The target is a PAS domain-containing protein.

Target sequence: MAQPPVKRTADRTLHSNTMTNQTQTIGETSGEQSFQLLIAGVREYAIFMLDPEGFIKTWNAGAQRFKGYAASEIIGRHFSVFYTEHDRTSGRPALALRTALDEGKFEDDGWRVRKDGSQFWASVVIDPLRDDSGKPIGFAKIAFHQLSTRVPTCYFP

Starting minibinder: SKLRIMAKLRLIMFAFRYHPSLTADNFKEVGEAFKSGDPKIIEALAKRLRDYILENDPDVSEAFVRADAKRVVEAARAV

Backbone model:
């Protein structure tokens, strides 16, 4: 579980002062930025990250599409806002995060609430994120809207 | 399918966790594999990334890298 400190590659990545300021930024940051921009633009899945307490850190195009919040409106808020009032008050959001930590994943199908108050059926996956010592540093969440053809339509407007 | 989505998720989480050890080309491959959703591509990439990380970053936990890569491989094989 515990291991030596996470690799500090400043010298490798930043072997020269120029490489610290320019080459690392161009080479590795450019590739990482391209990857992150690709995920940010994915519209078929809501993909976002939470801190260890469940506060939202990132928000992709799919998340905005399905949940209705712009990133500027939702980053820093708690992910429990997407749960129905009933599920929120019965502790379902906290249970999801604890399950993810204890079991290495959380998977659920259930009702979630958009910014406008409407509900949608979502399949949800939450994974814990850990540093090299095994310490939880947050969560990654993916939600699928209507990708399951078994979405119940039995609720009434 | 949900199994395909799980494989894609596991791949993304693996890449995010080990991003300091990965190159721009690695991230490009991850993005392409994620978009395709092809389980054979996801499995092969997870194994290559695992081996790359272990060969090039002596400071990472070998046990964690292998366990995380295994979760991707198993998710891909389940598809």
């Amino acid at each position: 579980m515990a291991q030596p400190p996470v690799k500090r590659t400043a010298d490798r990545t930043l072997h020269s002062n120029t490489m610290t300021n320019q080459t690392q930024t161009i080479g590795e940051t450019s590739g990482e930025q391209s990857f992150q921009l690709l995920i940010a633009g994915v519209r078929e899945y809501a993909i976002f990250m939470l801190d260890p307490e469940g506060f939202i850190k990132t928000w992709n195009a799919g998340a905005q599409r399905f949940k209705g919040y712009a990133a500027s409106e939702i980053i820093g808020r708690h992910f429990s806002v997407f749960y129905t009032e009933h599920d929120r008050t019965s502790g379902r959001p906290a249970l999801a995060l604890r399950t993810a930590l204890d079991e290495g994943k959380f998977e659920d199908d259930g009702w979630r609430v958009r910014k406008d108050g409407s509900q949608f059926w979502a399949s949800v996956v939450i994974d814990p994120l850990r540093d090299d010592s095994g310490k939880p540093i947050g969560f990654a969440k993916i939600a699928f809207h209507q990708l399951s053809t078994r979405v119940p339509t039995c609720y009434f407007p | 399918s949900k199994l395909r989505i799980m494989a894609k998720l596991r791949l993304i989480m693996f890449a995010f966790r080990y991003h300091p050890s990965l190159t721009a080309d690695n991230f490009k491959e991850v993005g392409e594999a994620f978009k395709s959703g092809d389980p054979k591509i996801i499995e092969a990439l997870a194994k290559r990334l695992r081996d790359y990380i272990l060969e090039n970053d002596p400071d990472v936990s070998e046990a964690f890298v292998r366990a995380d890569a295994k979760r991707v491989v198993e998710a891909a094989r389940a598809v």

Every structure here is computed, and every verdict on binding comes from a prediction about the interface rather than a measurement.

## Step 1: R17->M

Q: R17, on the binder's first helix, only grazes the target's R130. How would R17->M change the interaction with the target?

A: It is predicted to weaken it, so the starting design remains the current lead. The variant has no reliable placement on the target, which leaves no new contacts to read. Methionine keeps a long side chain but drops the positive charge, so that charge may matter more than the faint contact suggests.

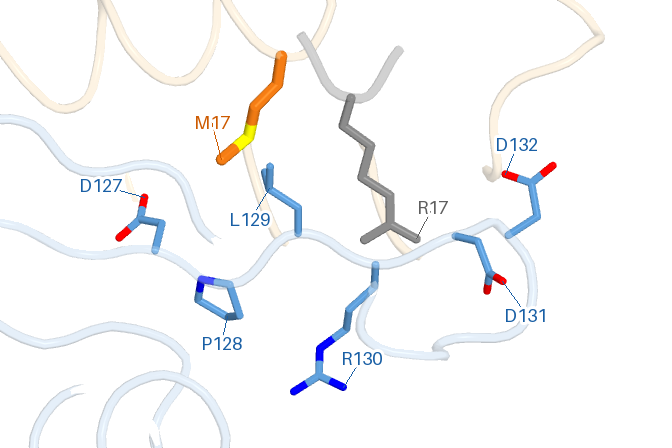
R17->M near target residues D127, L129 and R130, with the old side chain in gray, the new one in orange and the target's residues in blue. Here and below, any dashes link polar atoms that lie close in one sampled model; only those that persist from model to model count as bonds in the text.

## Step 2: K8->Y

Q: The binder's K8, also on helix 1, hydrogen bonds to the target's Y45. After K8->Y, does the binder hold the target more or less avidly?

A: Apparently neither. Predicted binding is about the same, and the change is not kept. The tyrosine finds no lasting partner and the binder shifts, bringing its V30 against target L38 while its R71 loses a hydrogen bond to target G104. The gains and losses may roughly cancel.

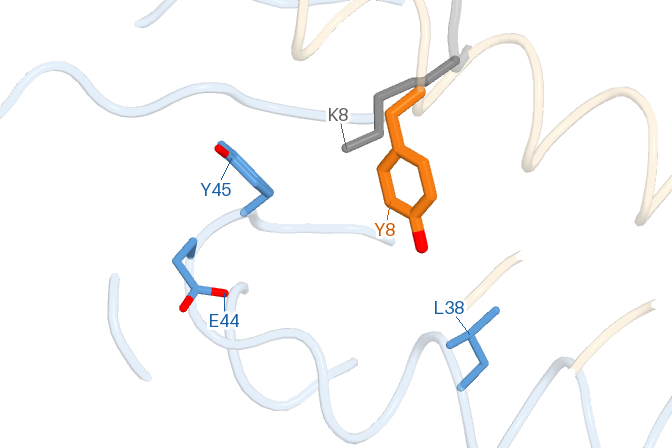
K8->Y beside target residues L38, E44 and Y45.

## Step 3: M13->Y

Q: M13, on binder helix 1, rests against the target's D127 and A140. Is M13->Y deleterious to binding?

A: Yes, severely so in the prediction, and M13 stays. No dependable bound structure emerges. A likely explanation is that flexible methionine can mold itself to the target's strands, whereas a rigid, bulky ring cannot fit the same space.

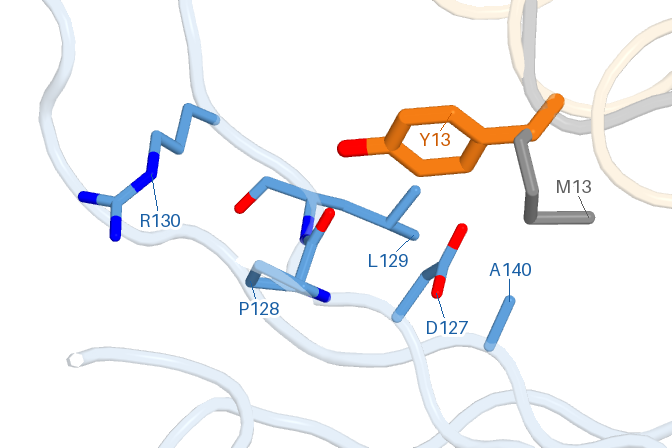
M13->Y laid onto the earlier design's pose, among target residues D127, L129 and A140.

## Step 4: R10->Q

Q: R10, on binder helix 1, forms a salt bridge with target D127 but also lies near the positively charged target K105. Compared with the current lead, does the R10->Q version bind better?

A: No, predicted binding declines, and R10 stays. The variant cannot be placed with confidence. Neutral glutamine would remove both the repulsion and the salt bridge, so the result suggests that the attraction is worth more than the repulsion costs.

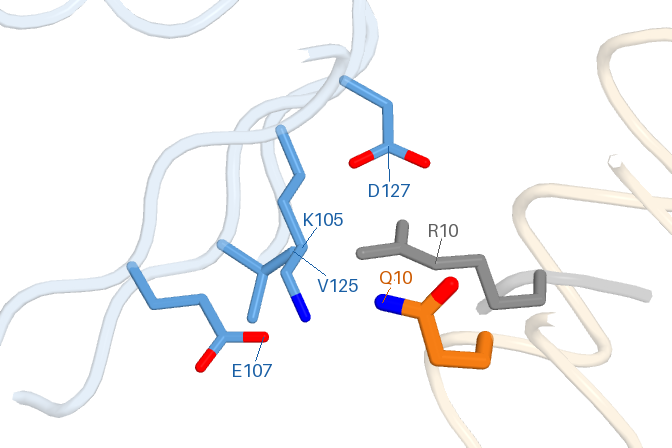
R10->Q with target residues K105, E107, V125 and D127.

## Step 5: R71->V

Q: From binder helix 4, R71 hydrogen bonds to the backbone of the target's G104. What would R71->V do to the interaction?

A: It is expected to weaken it greatly, so the starting design still leads. How this variant would sit on the target is uncertain. Valine is short and has no side-chain hydrogen bond donor, so helix 4 probably loses a useful tether.

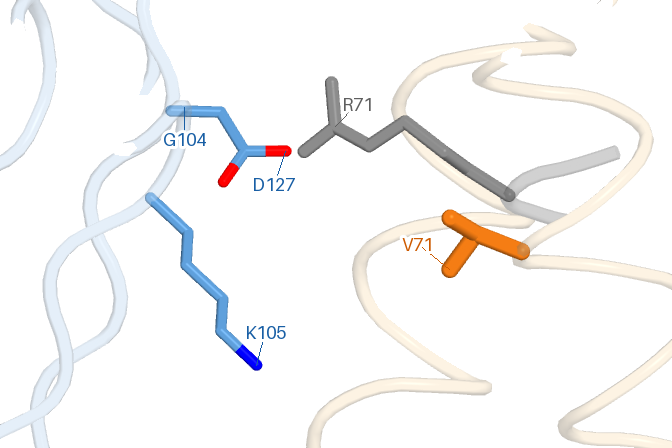
R71->V laid onto the earlier design's pose, near target residues G104, K105 and D127.

## Step 6: L9->A

Q: L9, on binder helix 1, presses against V125 and I142 in the target's strands. After L9->A, is binding more or less avid?

A: Far more avid, according to the prediction, and this variant becomes the current lead. A9 now touches target Y45 and F144. Binder I12 trades target F35 for I142, binder M13 reaches target V125, and binder I5 gains a backbone hydrogen bond to target Y45, while binder K8 loses its bond to that residue.

Leucine may have been propping the helix away from its best fit. A smaller side chain can improve an interface by letting its neighbors settle.

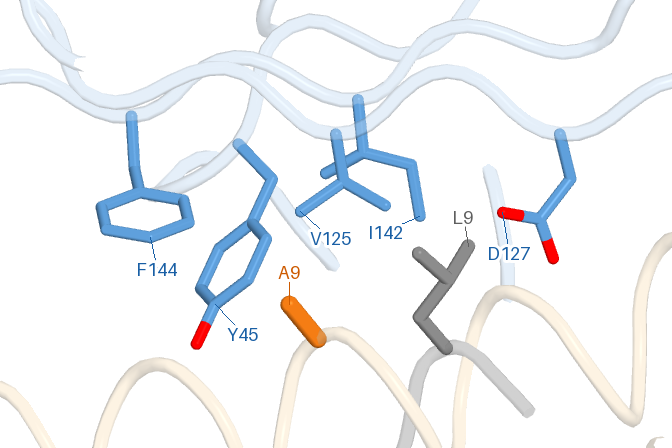
L9->A among target residues Y45, V125, I142 and F144.

## Step 7: M6->Q

Q: In the current lead, which now carries A9, M6 on helix 1 lies against the target's E107 and V125. Does M6->Q harm binding?

A: Yes, it is predicted to be harmful, and it is dropped. Q6 merely brushes target F144. Binder R10 is no longer close to the like charge of target K105, but any relief is not enough. Glutamine is about as long as methionine, so its polar tip is probably a poor match for the greasy surface around target V125.

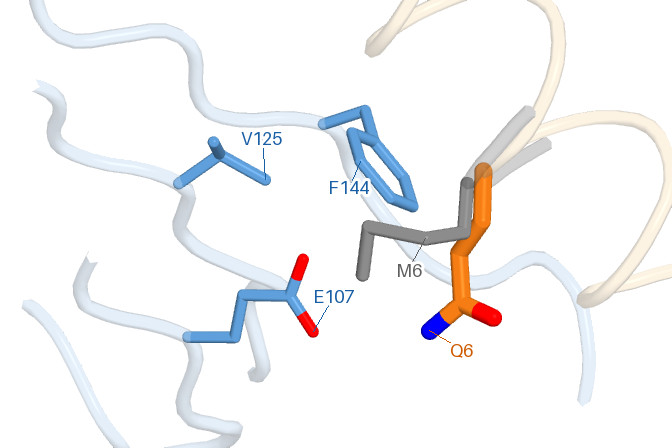
M6->Q beside target residues E107, V125 and F144.

## Step 8: M6->I

Q: The binder's M6 still contacts target E107 and V125. Does the M6->I version improve on the current lead?

A: No, computed binding falls steeply, and methionine stays. I6 keeps target E107 but loses V125. The binder gains contacts with target I142, F35 and E32, yet its I5 loses the backbone hydrogen bond to target Y45, its A9 leaves that same residue, and its F16 leaves target I47. Together with the glutamine result, this suggests that position 6 needs a hydrophobic side chain that is also long and unbranched.

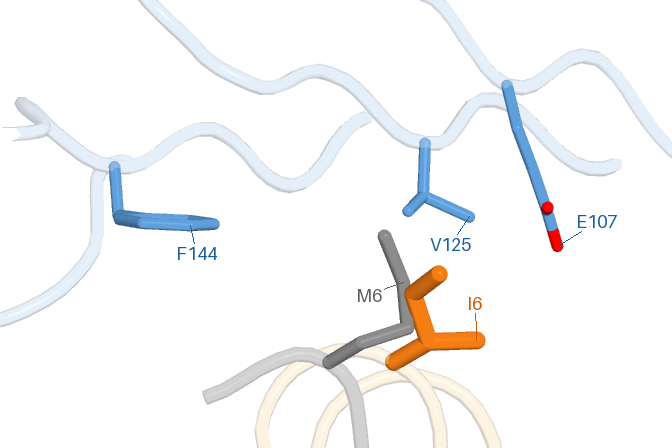
M6->I with target residues E107, V125 and F144.

## Step 9: I5->M

Q: I5, on binder helix 1, touches target F144 and makes a backbone hydrogen bond to target Y45. How would I5->M affect the interaction?

A: It is predicted to strengthen it, and the current lead now carries L9->A + I5->M. M5 keeps both interactions and also nestles against Y45, while binder F27 picks up target L38. Methionine's reach and flexibility probably let it lie across both aromatic residues at once.

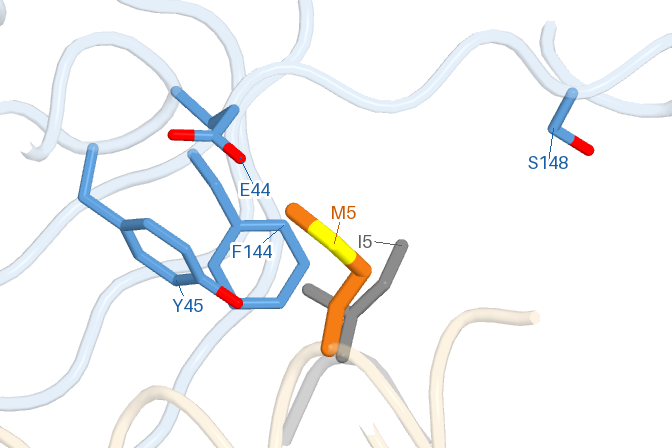
I5->M near target residues E44, Y45 and F144.

## Step 10: V60->I

Q: V60 sits in a binder loop, in marginal contact with the target's D132. After V60->I, does the binder grip more or less avidly?

A: Neither, it seems. Modelled binding is essentially unchanged, and V60 stays. Isoleucine skims D132 just as valine does, so the extra carbon probably has little to bury itself against.

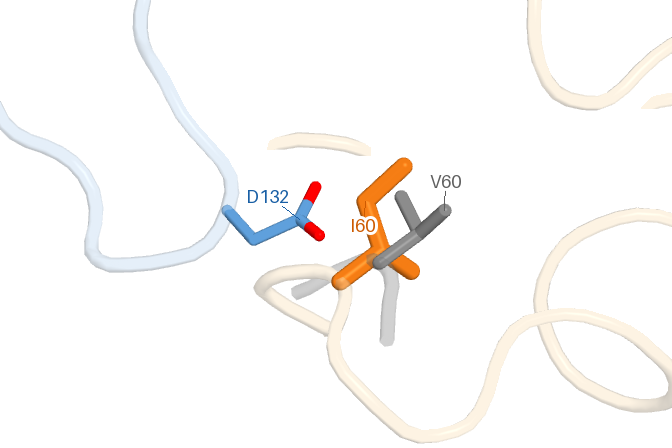
V60->I beside target residue D132.

## Step 11: R10->A

Q: In the current lead, binder R10 leans on target K105 and forms salt bridges with target E107 and D127. Is R10->A deleterious?

A: Yes, predicted binding is weaker, and the change is set aside. A10 makes no consistent contact, and the binder moves. Its R71 takes up a salt bridge with target D127, but comes near the like charge of target K105 and loses its hydrogen bond to the backbone of target E103. Binder F64 also parts from target R130. As with glutamine, the likely cost is the missing positive charge at position 10.

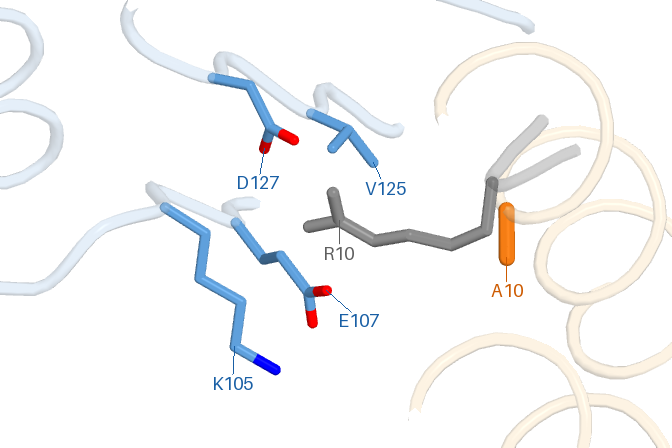
R10->A facing target residues K105, E107, V125 and D127.

## Step 12: V60->H

Q: Back in the binder's loop, V60 only just reaches target D132. Set against the current lead, does the V60->H version bind better?

A: No, predicted binding is on a par, so the current lead stands. Histidine has no stable contact with the target. With both a larger hydrophobic residue and a polar ring making little difference, this position appears to lie outside the working interface.

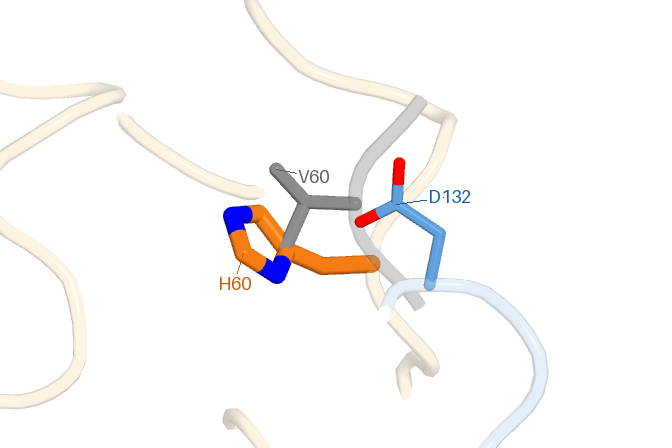
V60->H near target residue D132.

## Step 13: K2->H

Q: K2, at the start of binder helix 1, forms a salt bridge with target D109 and touches target Q146. How would K2->H alter the interaction?

A: Going by the prediction, it likely wouldn't, and K2 is retained. H2 gives up both contacts and rests on target F144 instead. Ring packing may make up for the lost charge pair, or a salt bridge at the end of the helix may simply contribute little.

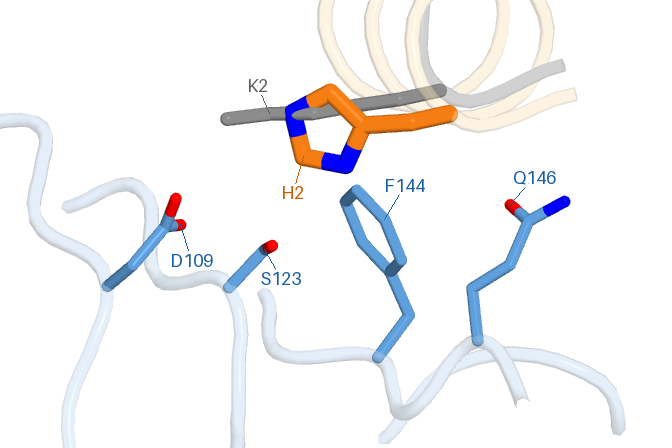
K2->H with target residues D109, F144 and Q146.

## Step 14: R17->W

Q: In the current lead, R17 on helix 1 lies against the target's L129. After R17->W, is the target bound more or less avidly?

A: Much less avidly, the prediction says, and the change is discarded. W17 touches target R8, P128 and L129, but the binder is displaced. Its R10 loses target K105, its F34 loses target E44, and its R71 loses the hydrogen bond to target E103. The large ring seems to win local contacts at the expense of the wider fit, and like methionine it carries no charge.

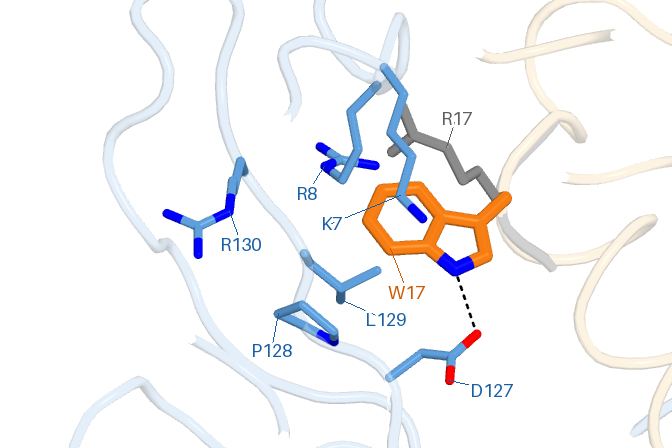
R17->W with the old binder laid onto the new pose, near target residues R8, P128 and L129.

## Step 15: F27->D

Q: F27, on binder helix 2, sits against S34, F35 and L38 on a target helix. Is F27->D damaging to binding?

A: Yes, the computed interaction is weaker, and F27 stays. D27 keeps only target F35. The binder shifts, and although its K2 gains target F144, its H19, V30 and F34 lose target E32, L38 and E44, respectively. A short, charged side chain is probably a poor cover for this largely hydrophobic patch.

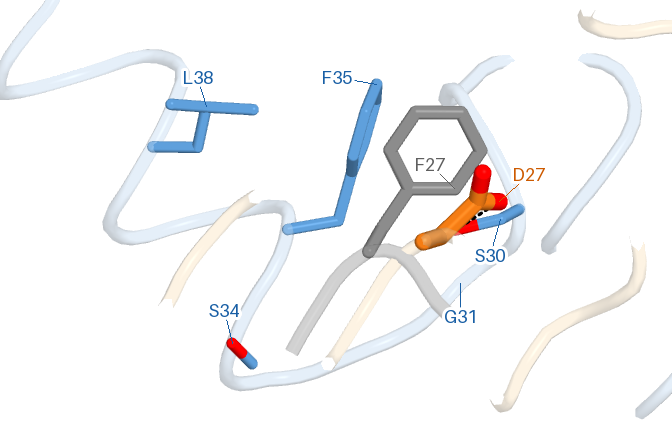
F27->D beside target residues S34, F35 and L38.

## Step 16: R17->K

Q: The binder's R17 still rests on target L129. Compared with the current lead, does the R17->K version have improved binding?

A: Yes, predicted binding improves, and the change is kept. K17 lies against target D127 and forms a salt bridge with it. Lysine preserves the charge that methionine and tryptophan lack, and its shorter side chain seems to place that charge better than arginine does.

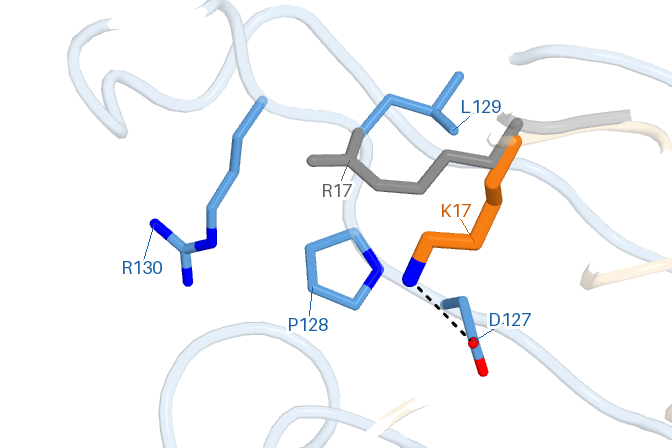
R17->K with target residues D127, P128, L129 and R130.

## The best design

The top-ranked variant carries L9->A + I5->M + R17->K and is predicted to bind far better than the starting design, with a confidently modelled interface.

Final sequence: SKLRMMAKARLIMFAFKYHPSLTADNFKEVGEAFKSGDPKIIEALAKRLRDYILENDPDVSEAFVRADAKRVVEAARAV

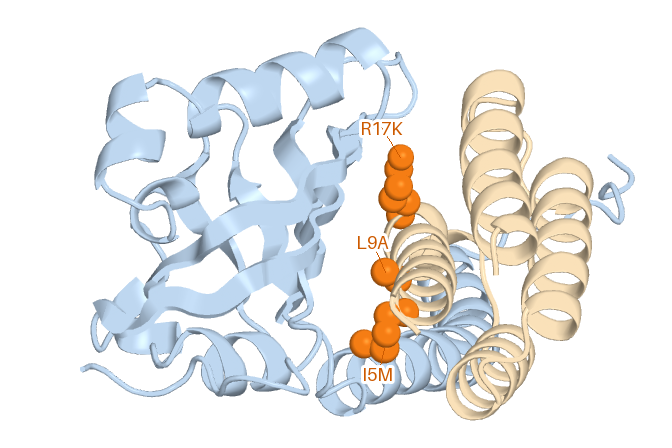
The whole final complex, with the target in pale blue, the binder in pale orange and the side chains that differ from the start as orange spheres.

## What this target wants

The predictions favor a binder whose first helix fits closely against the target's strands. That means a small residue at binder position 9, surrounded by flexible hydrophobic ones: M5 on target Y45 and F144, M6 on target V125 and F144, and M13 on target V125, A140 and I142. Binder I12 and F16 extend this surface, though neither is varied here.

They also favor positive charge facing the target's acidic residues, with binder R10 bridging target E107 and D127 and binder K17 joining it at D127. On other helices, aromatic F27 covers target F35 and L38, and the long R71 reaches the backbone of target E103. Binder positions 2, 8 and 60 tolerate the changes tried, without gain.

The predictions argue against leucine's bulk at position 9, large rings at 13 or 17, a polar or branched residue at 6, an acid at 27, and uncharged replacements at 10, 17 or 71.